Designing a minibinder against CheD from Desulfuromonas

The site on this probable chemoreceptor glutamine deamidase, CheD, posed a problem of mixed chemistry. Much of it is loop, with greasy side chains lying among charged ones and exposed backbone, so a binder had to cover the former without stranding the latter.

Target sequence, possibly one domain of the protein: MRPDLQDLPKVYLNPGDLHTTDRPKVIETVLGSCVAVTLFSPATGHAAMCHAMLPSGPKGQFRYVDAAIQHMIEDLRRKGVQPSRLIAKLFGGADMFSALRNATPARFPVGESNMVRARQILEQHRIEVRSYDTGGLHGRKVVFFTDTGQVYVKRLQRRSEEMKLILPYLDEVKNG

Starting 69-residue binder: MRVGPYRLSDRQLAQMREAVRDALRQPGIDALEVGINYFLSVLGLPDITDPEFRAALIRLVRRVIREAQ

Here is the predicted structure of the unmutated complex.
């Protein structure tokens, strides 16, 4: 994680969120089987990031991988950035459900489907995937610095101790 | 709707329901996984290794799935 990066505006992406910018920002998200794609134009400083949940769906609905990536490409093109000049990075796609079910393999891992779809769309537009951190069994925190195009990834582990502090409240909220 | 101290807003819950409905219509997509991932991601929560929290979250998402059908 970059220390000492003061005063850059921060944006947190929820599932279905998408952000495009030409100004320096820190864009953050947390991923399980969801996928985040970053797009960066080194020549112009334009950047975009999405957080998508499902592989395919209607245009303009950014919880879908294909719709979100196509929108980012279109938005950047409208701002004068050609897709061939974009660098992509790809994150997420974990199979967290298998871990939650005591290693019973997920027969339909949505994380893999999301990753495959993201690569398909980027390839169709001839956008280089410069680096990636995808798959596996654990979630990720992703931090995108749009001034440099750098992306930092932290694998999320050791949160069960924090969850033990809140477990009594879970029983109070349950409905049966 | 909440799990322990974590609560989804009405907007977040509506978005979760829509994502779950979409998953139910797609062969090969596990709606339970989609709902769990939505909850964790929206709240910035880490992976779930604690069995009791996992069970409570599964119960919540199963309720959302039943209501979405």

Nothing was measured in the lab: the structures were predictions, and every effect was judged by a prediction model's score for the interface. Each mutant was compared with the parent, meaning the best design up to then. The changes described were all in the binder.

1. G44→Q with P46→I gave a better predicted binder, which became the parent. In the loop after helix 2, glycine had only grazed target Y12 and V30, whereas glutamine rested against Y12. Isoleucine traded proline's contact with target L156 for V30. The pose shifted, and binder D30 paired with target R107. Fuller coverage of the target's strands probably helped, though neither change was tested alone.

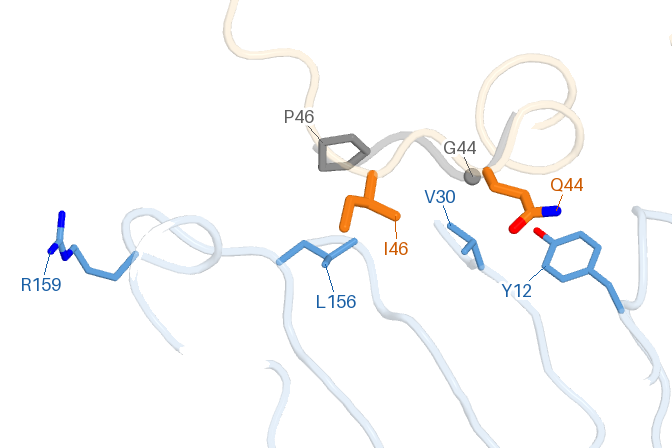
P46→I and G44→Q near target Y12, V30 and L156, with old side chains gray, new ones orange and target residues blue. Only one of the repeated predictions is pictured each time, with dashes for its possible hydrogen bonds; the text counts only contacts that most of the models share.

2. V34→E with V42→I was far inferior by the score and yielded no reliable pose. Both valines lay in helix 2, V34 against target V110 and V42 against N14 and P15. Putting a carboxylate into a hydrophobic contact was the likelier culprit, but the larger residue at 42 could not be excluded.

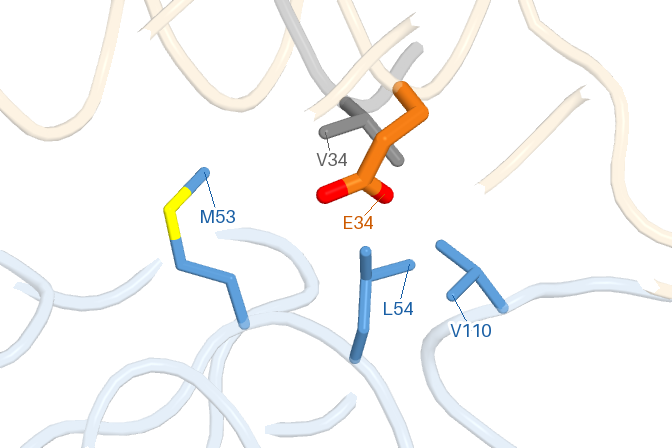
V34→E near target M53, L54 and V110.

3. Q26→I plus E33→Y made a poorer predicted binder. Position 26 lost its faint loop contacts. In helix 2, tyrosine removed a like-charge approach to target D95, hydrogen-bonded to it and to the A94 and M96 backbone, and packed against F97 and R101. That looked attractive, but binder D30 lost its salt bridges to target R101 and R107, which may have outweighed the gains.

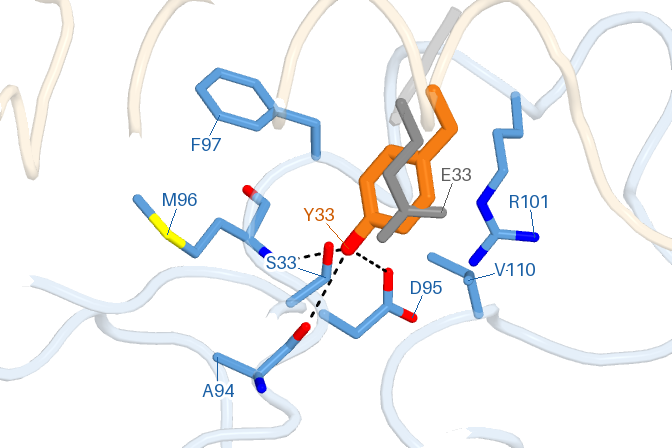
E33→Y among target S33, A94, D95, M96, F97, R101 and V110.

4. V34→I alone was superior by the score and was carried forward. Valine had packed against target V110; isoleucine kept that contact and reached L54 too. The extra carbon presumably filled this hydrophobic patch better, even though binder D30 lost its salt bridge to target R101.

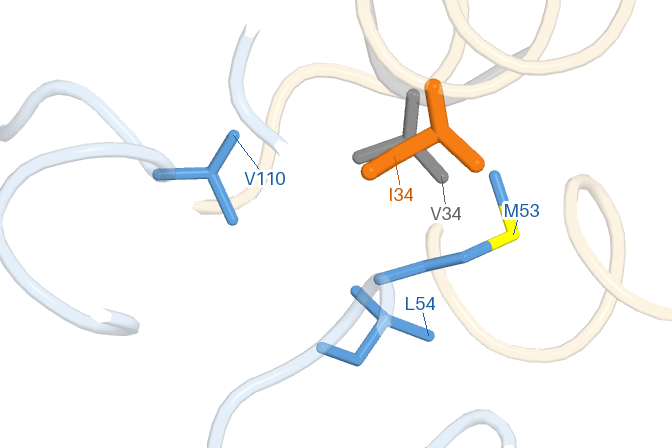
V34→I beside target M53, L54 and V110.

5. R11→E left the score about level, and the parent stayed. Neither residue at this helix 1 position made steady contact with the target, which probably explained the indifference to a reversed charge.

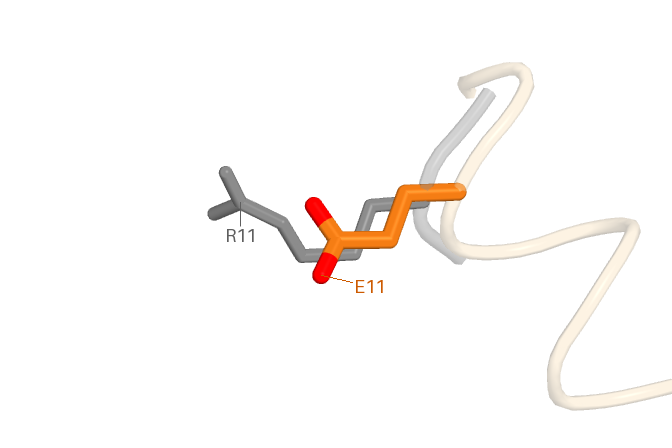
R11→E, with no target residue near enough to draw.

6. Y6→D with F53→L was a comparable predicted binder and was not kept. Neither aromatic residue had held a steady target contact in the parent. In a shifted pose, leucine in helix 3 met target M163 and L167, aspartate brushed the nearby I166 and Y169, and the backbone of binder G4 and P5 hydrogen-bonded to target R158. Engaging the target's C-terminal stretch brought no net benefit.

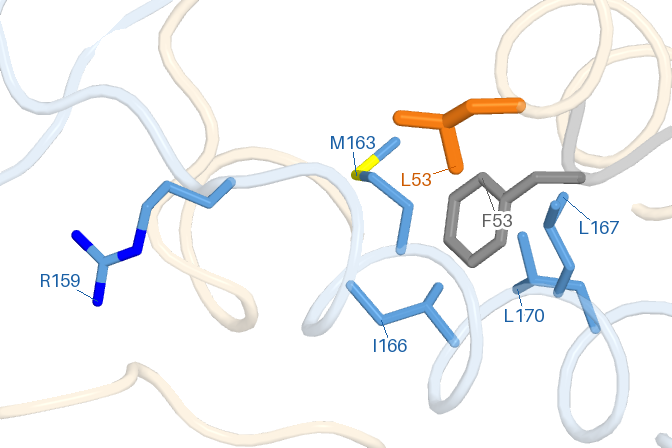
F53→L near target M163, I166, L167 and L170.

7. Two prolines, V42→P and I46→P, produced a much poorer predicted binder. Position 42 let go of target P15 and only skimmed N14, while position 46 lost R140. The pose moved, and binder I48 left target F97. Proline lacks the amide hydrogen that a helix uses, so it may have distorted the end of helix 2, although the two changes shared the blame.

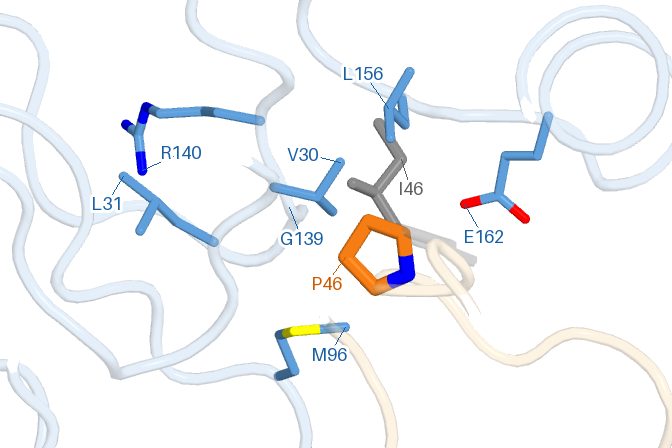
I46→P near target V30, G139, R140 and L156.

8. I46→N with F53→M was inferior by the score. In the parent, isoleucine spanned target V30, G139, R140 and L156; asparagine retained only L156, and binder I48 came off target F97. Position 53 had no steady contact either way, so the loss of nonpolar bulk at 46 was the more plausible cause.

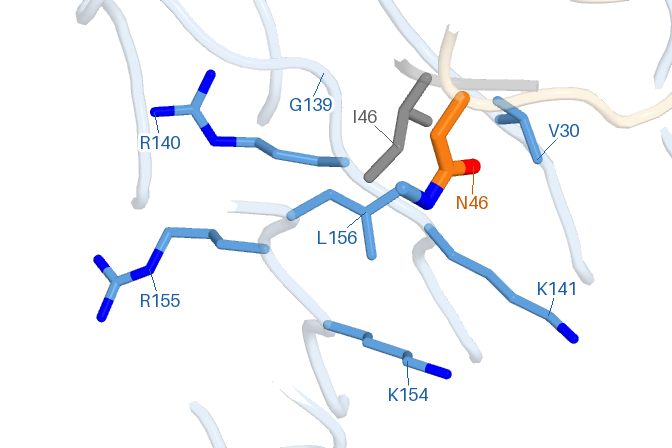
I46→N near target V30, G139, R140 and L156.

9. Combining N37→S with I46→P gave a poorer predicted binder. In helix 2, serine preserved asparagine's hydrogen bonds to target S33 but not its packing on G32 and S33. Proline gave up target V30 and R140, while its backbone bonded to that of G139. Binder D47 also bonded to target H138, yet these polar gains apparently did not repay the lost packing.

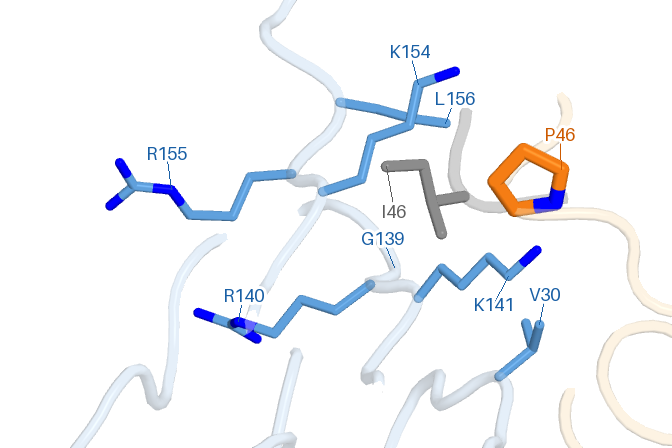
I46→P beside target V30, G139, R140 and L156.

10. L45→V with I65→L was superior by the score and became the parent. Direct contacts did not explain it: loop position 45 only grazed target V30 before and after, and 65, in helix 3, had no steady partner. The effect seemed indirect, as binder L40 and I48 settled onto target M96 and Q44 onto V30, while I46 left L156.

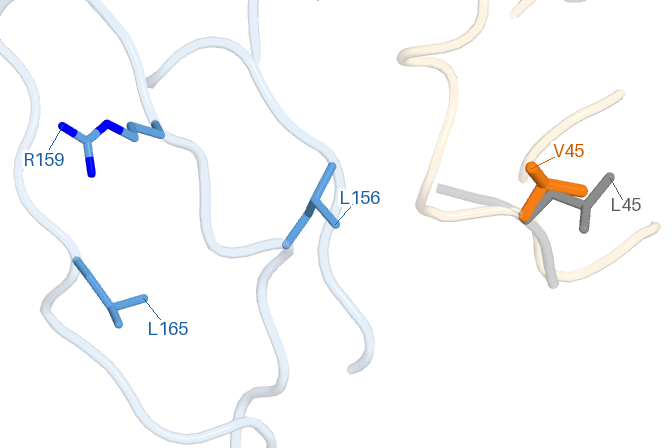
L45→V near target L156, R159 and L165.

11. The single change D30→Q made a far poorer predicted binder. Both side chains packed against target R107 from the loop before helix 2, but glutamine could not complement its positive charge. The pose shifted: binder E33 left target V110 and paired with R107, and binder N37 lost its hydrogen bond to the target S33 backbone. The carboxylate at 30 may therefore have held helix 2 in register.

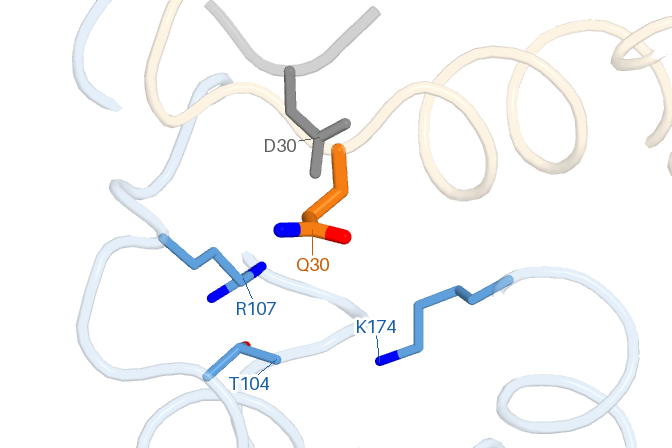
D30→Q near target T104, R107 and K174.

12. The reversion V45→L was inferior by the score. Leucine found target I166, but binder L40 lost target M96, Q44 lost V30 and I46 lost R140. Because L65 remained, this isolated position 45 and suggested that the compact, β-branched valine let its neighbours sit better.

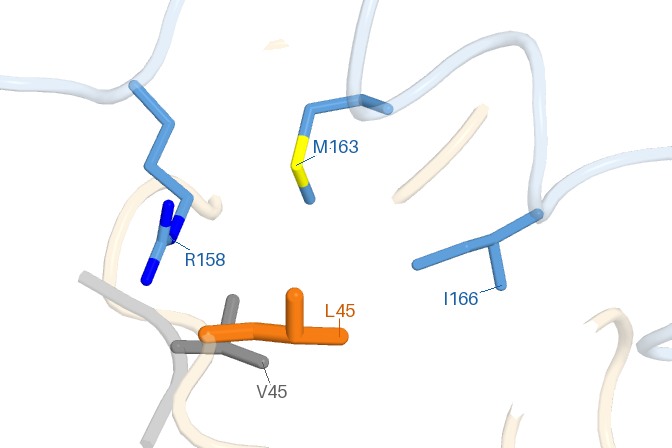
V45→L near target R158, M163 and I166, with the old binder overlaid on the new pose.

13. E18→P with D30→N came out far inferior by the score. Position 18 stayed at the fringe of target R63, but asparagine left R107 for L170, and the shifted binder lost contacts with target V110, M96 and F97. This again pointed to a need for charge at 30, though a proline in helix 1 could also have contributed.

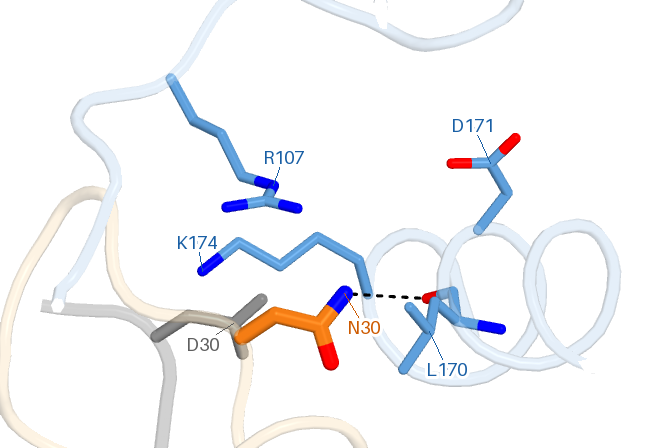
D30→N near target R107, L170, D171 and K174.

14. With Q15→E, predicted binding was essentially unchanged, and the parent was retained. This helix 1 position had no lasting target contact in either form, so the added charge had no obvious partner.

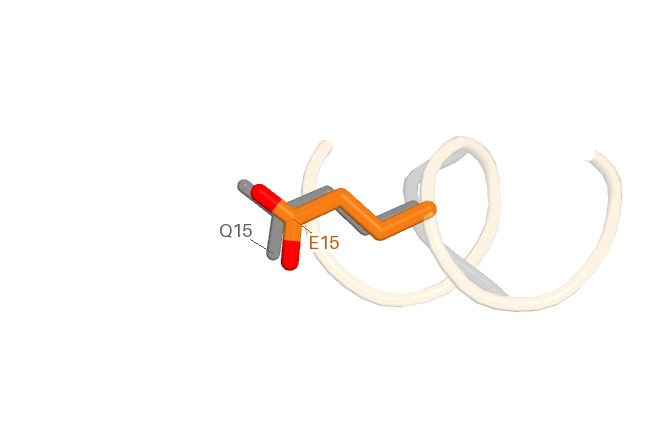
Q15→E, with no target residue within drawing range.

15. L40→Q with Q44→S was a much poorer predicted binder, for which no dependable pose emerged. In the parent, L40 in helix 2 had covered target M96, and Q44 had lain against Y12 and V30. Making one polar and the other short probably stripped packing from both patches, but their separate costs were unknown.

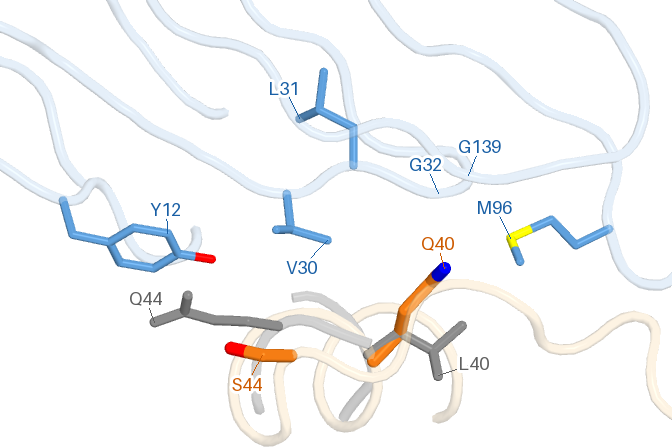
L40→Q and Q44→S near target Y12, V30 and M96, with the mutant overlaid on the parent's pose.

16. I36→L with L43→N gave a better predicted binder and was adopted. Both lay in helix 2; position 36 packed against target F97 before and after, and 43 had no steady contact. Binder L40 now reached target F97 and I29 reached F108, while I58 left F97. Leucine's greater helix propensity might have helped, but neither change could be credited alone.

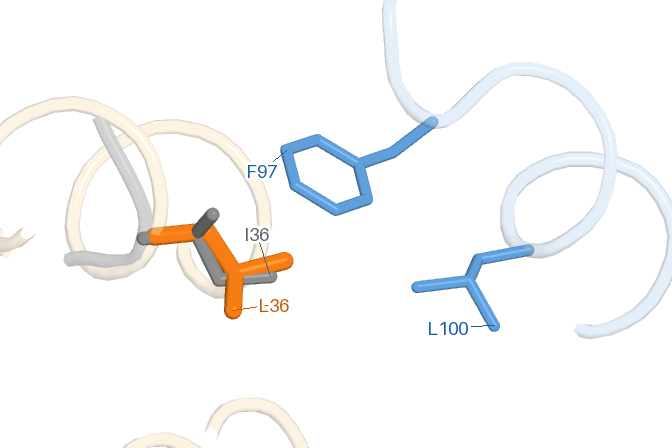
I36→L beside target F97 and L100.

17. S41→F with T49→M was far inferior by the score. Serine, in helix 2, had packed against target P15 and hydrogen-bonded to the V30 backbone. Phenylalanine kept the backbone bond to Y12 but lost those contacts, lying instead against target V30, L31, G32 and M96. Loop position 49 lost only a slight touch on target L156. The pose shifted and binder N37 lost its packing on target G32 and S33, suggesting that the ring was too bulky.

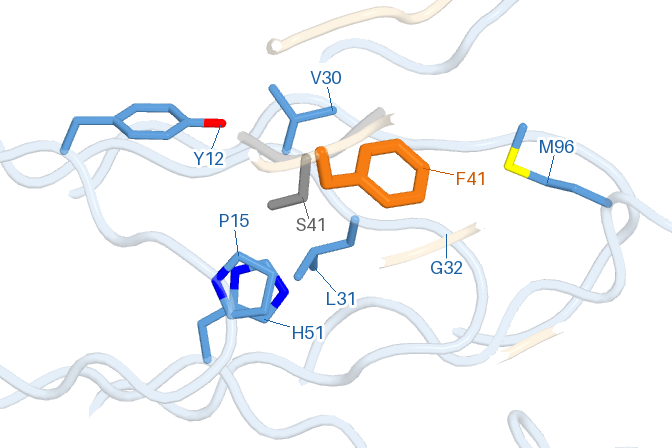
S41→F among target Y12, P15, V30, L31, G32, H51 and M96.

The best design was mutant 16, a far better predicted binder than the start, with a confidently modelled interface. It carried V34→I, I36→L, L43→N, G44→Q, L45→V, P46→I and I65→L.

Final sequence: MRVGPYRLSDRQLAQMREAVRDALRQPGIDALEIGLNYFLSVNQVIDITDPEFRAALIRLVRRVLREAQ

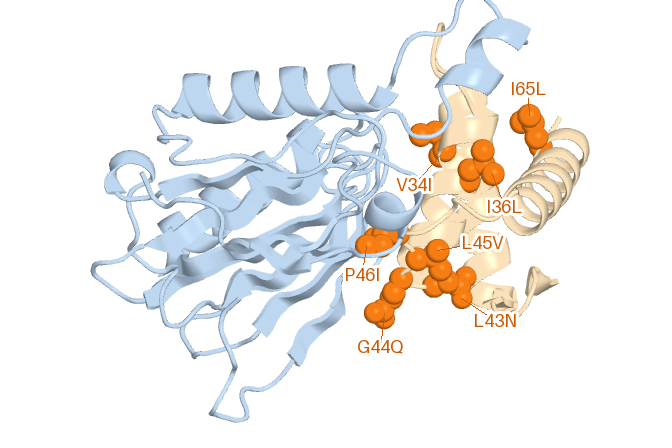
The final complex, with the target pale blue, the binder pale orange and side chains that differ from the start as orange spheres.

The predictions favored an interface built on helix 2 and its flanking loops. On the binder, the best-isolated preferences were aspartate at 30 facing target R107, isoleucine at 34 against L54 and V110, and valine at 45, apparently supporting its neighbours. Paired changes suggested leucines at 36 and 40 over target F97, asparagine at 37 on G32 and S33, a small hydrogen-bonding residue at 41 by the V30 backbone, glutamine at 44 on Y12, and isoleucine at 46 near G139 and R140. Binder Y38 on target P15 and M53, and D22 paired with R63, were present but untested.

The predictions argued against neutralizing position 30 and, less cleanly, against charge at 34, polarity at 40 or 46, bulk at 41, and proline at 18, 42 or 46. Charge changes at 11 and 15 made little difference, and extra contacts were no guarantee of improvement, particularly where they displaced existing ones.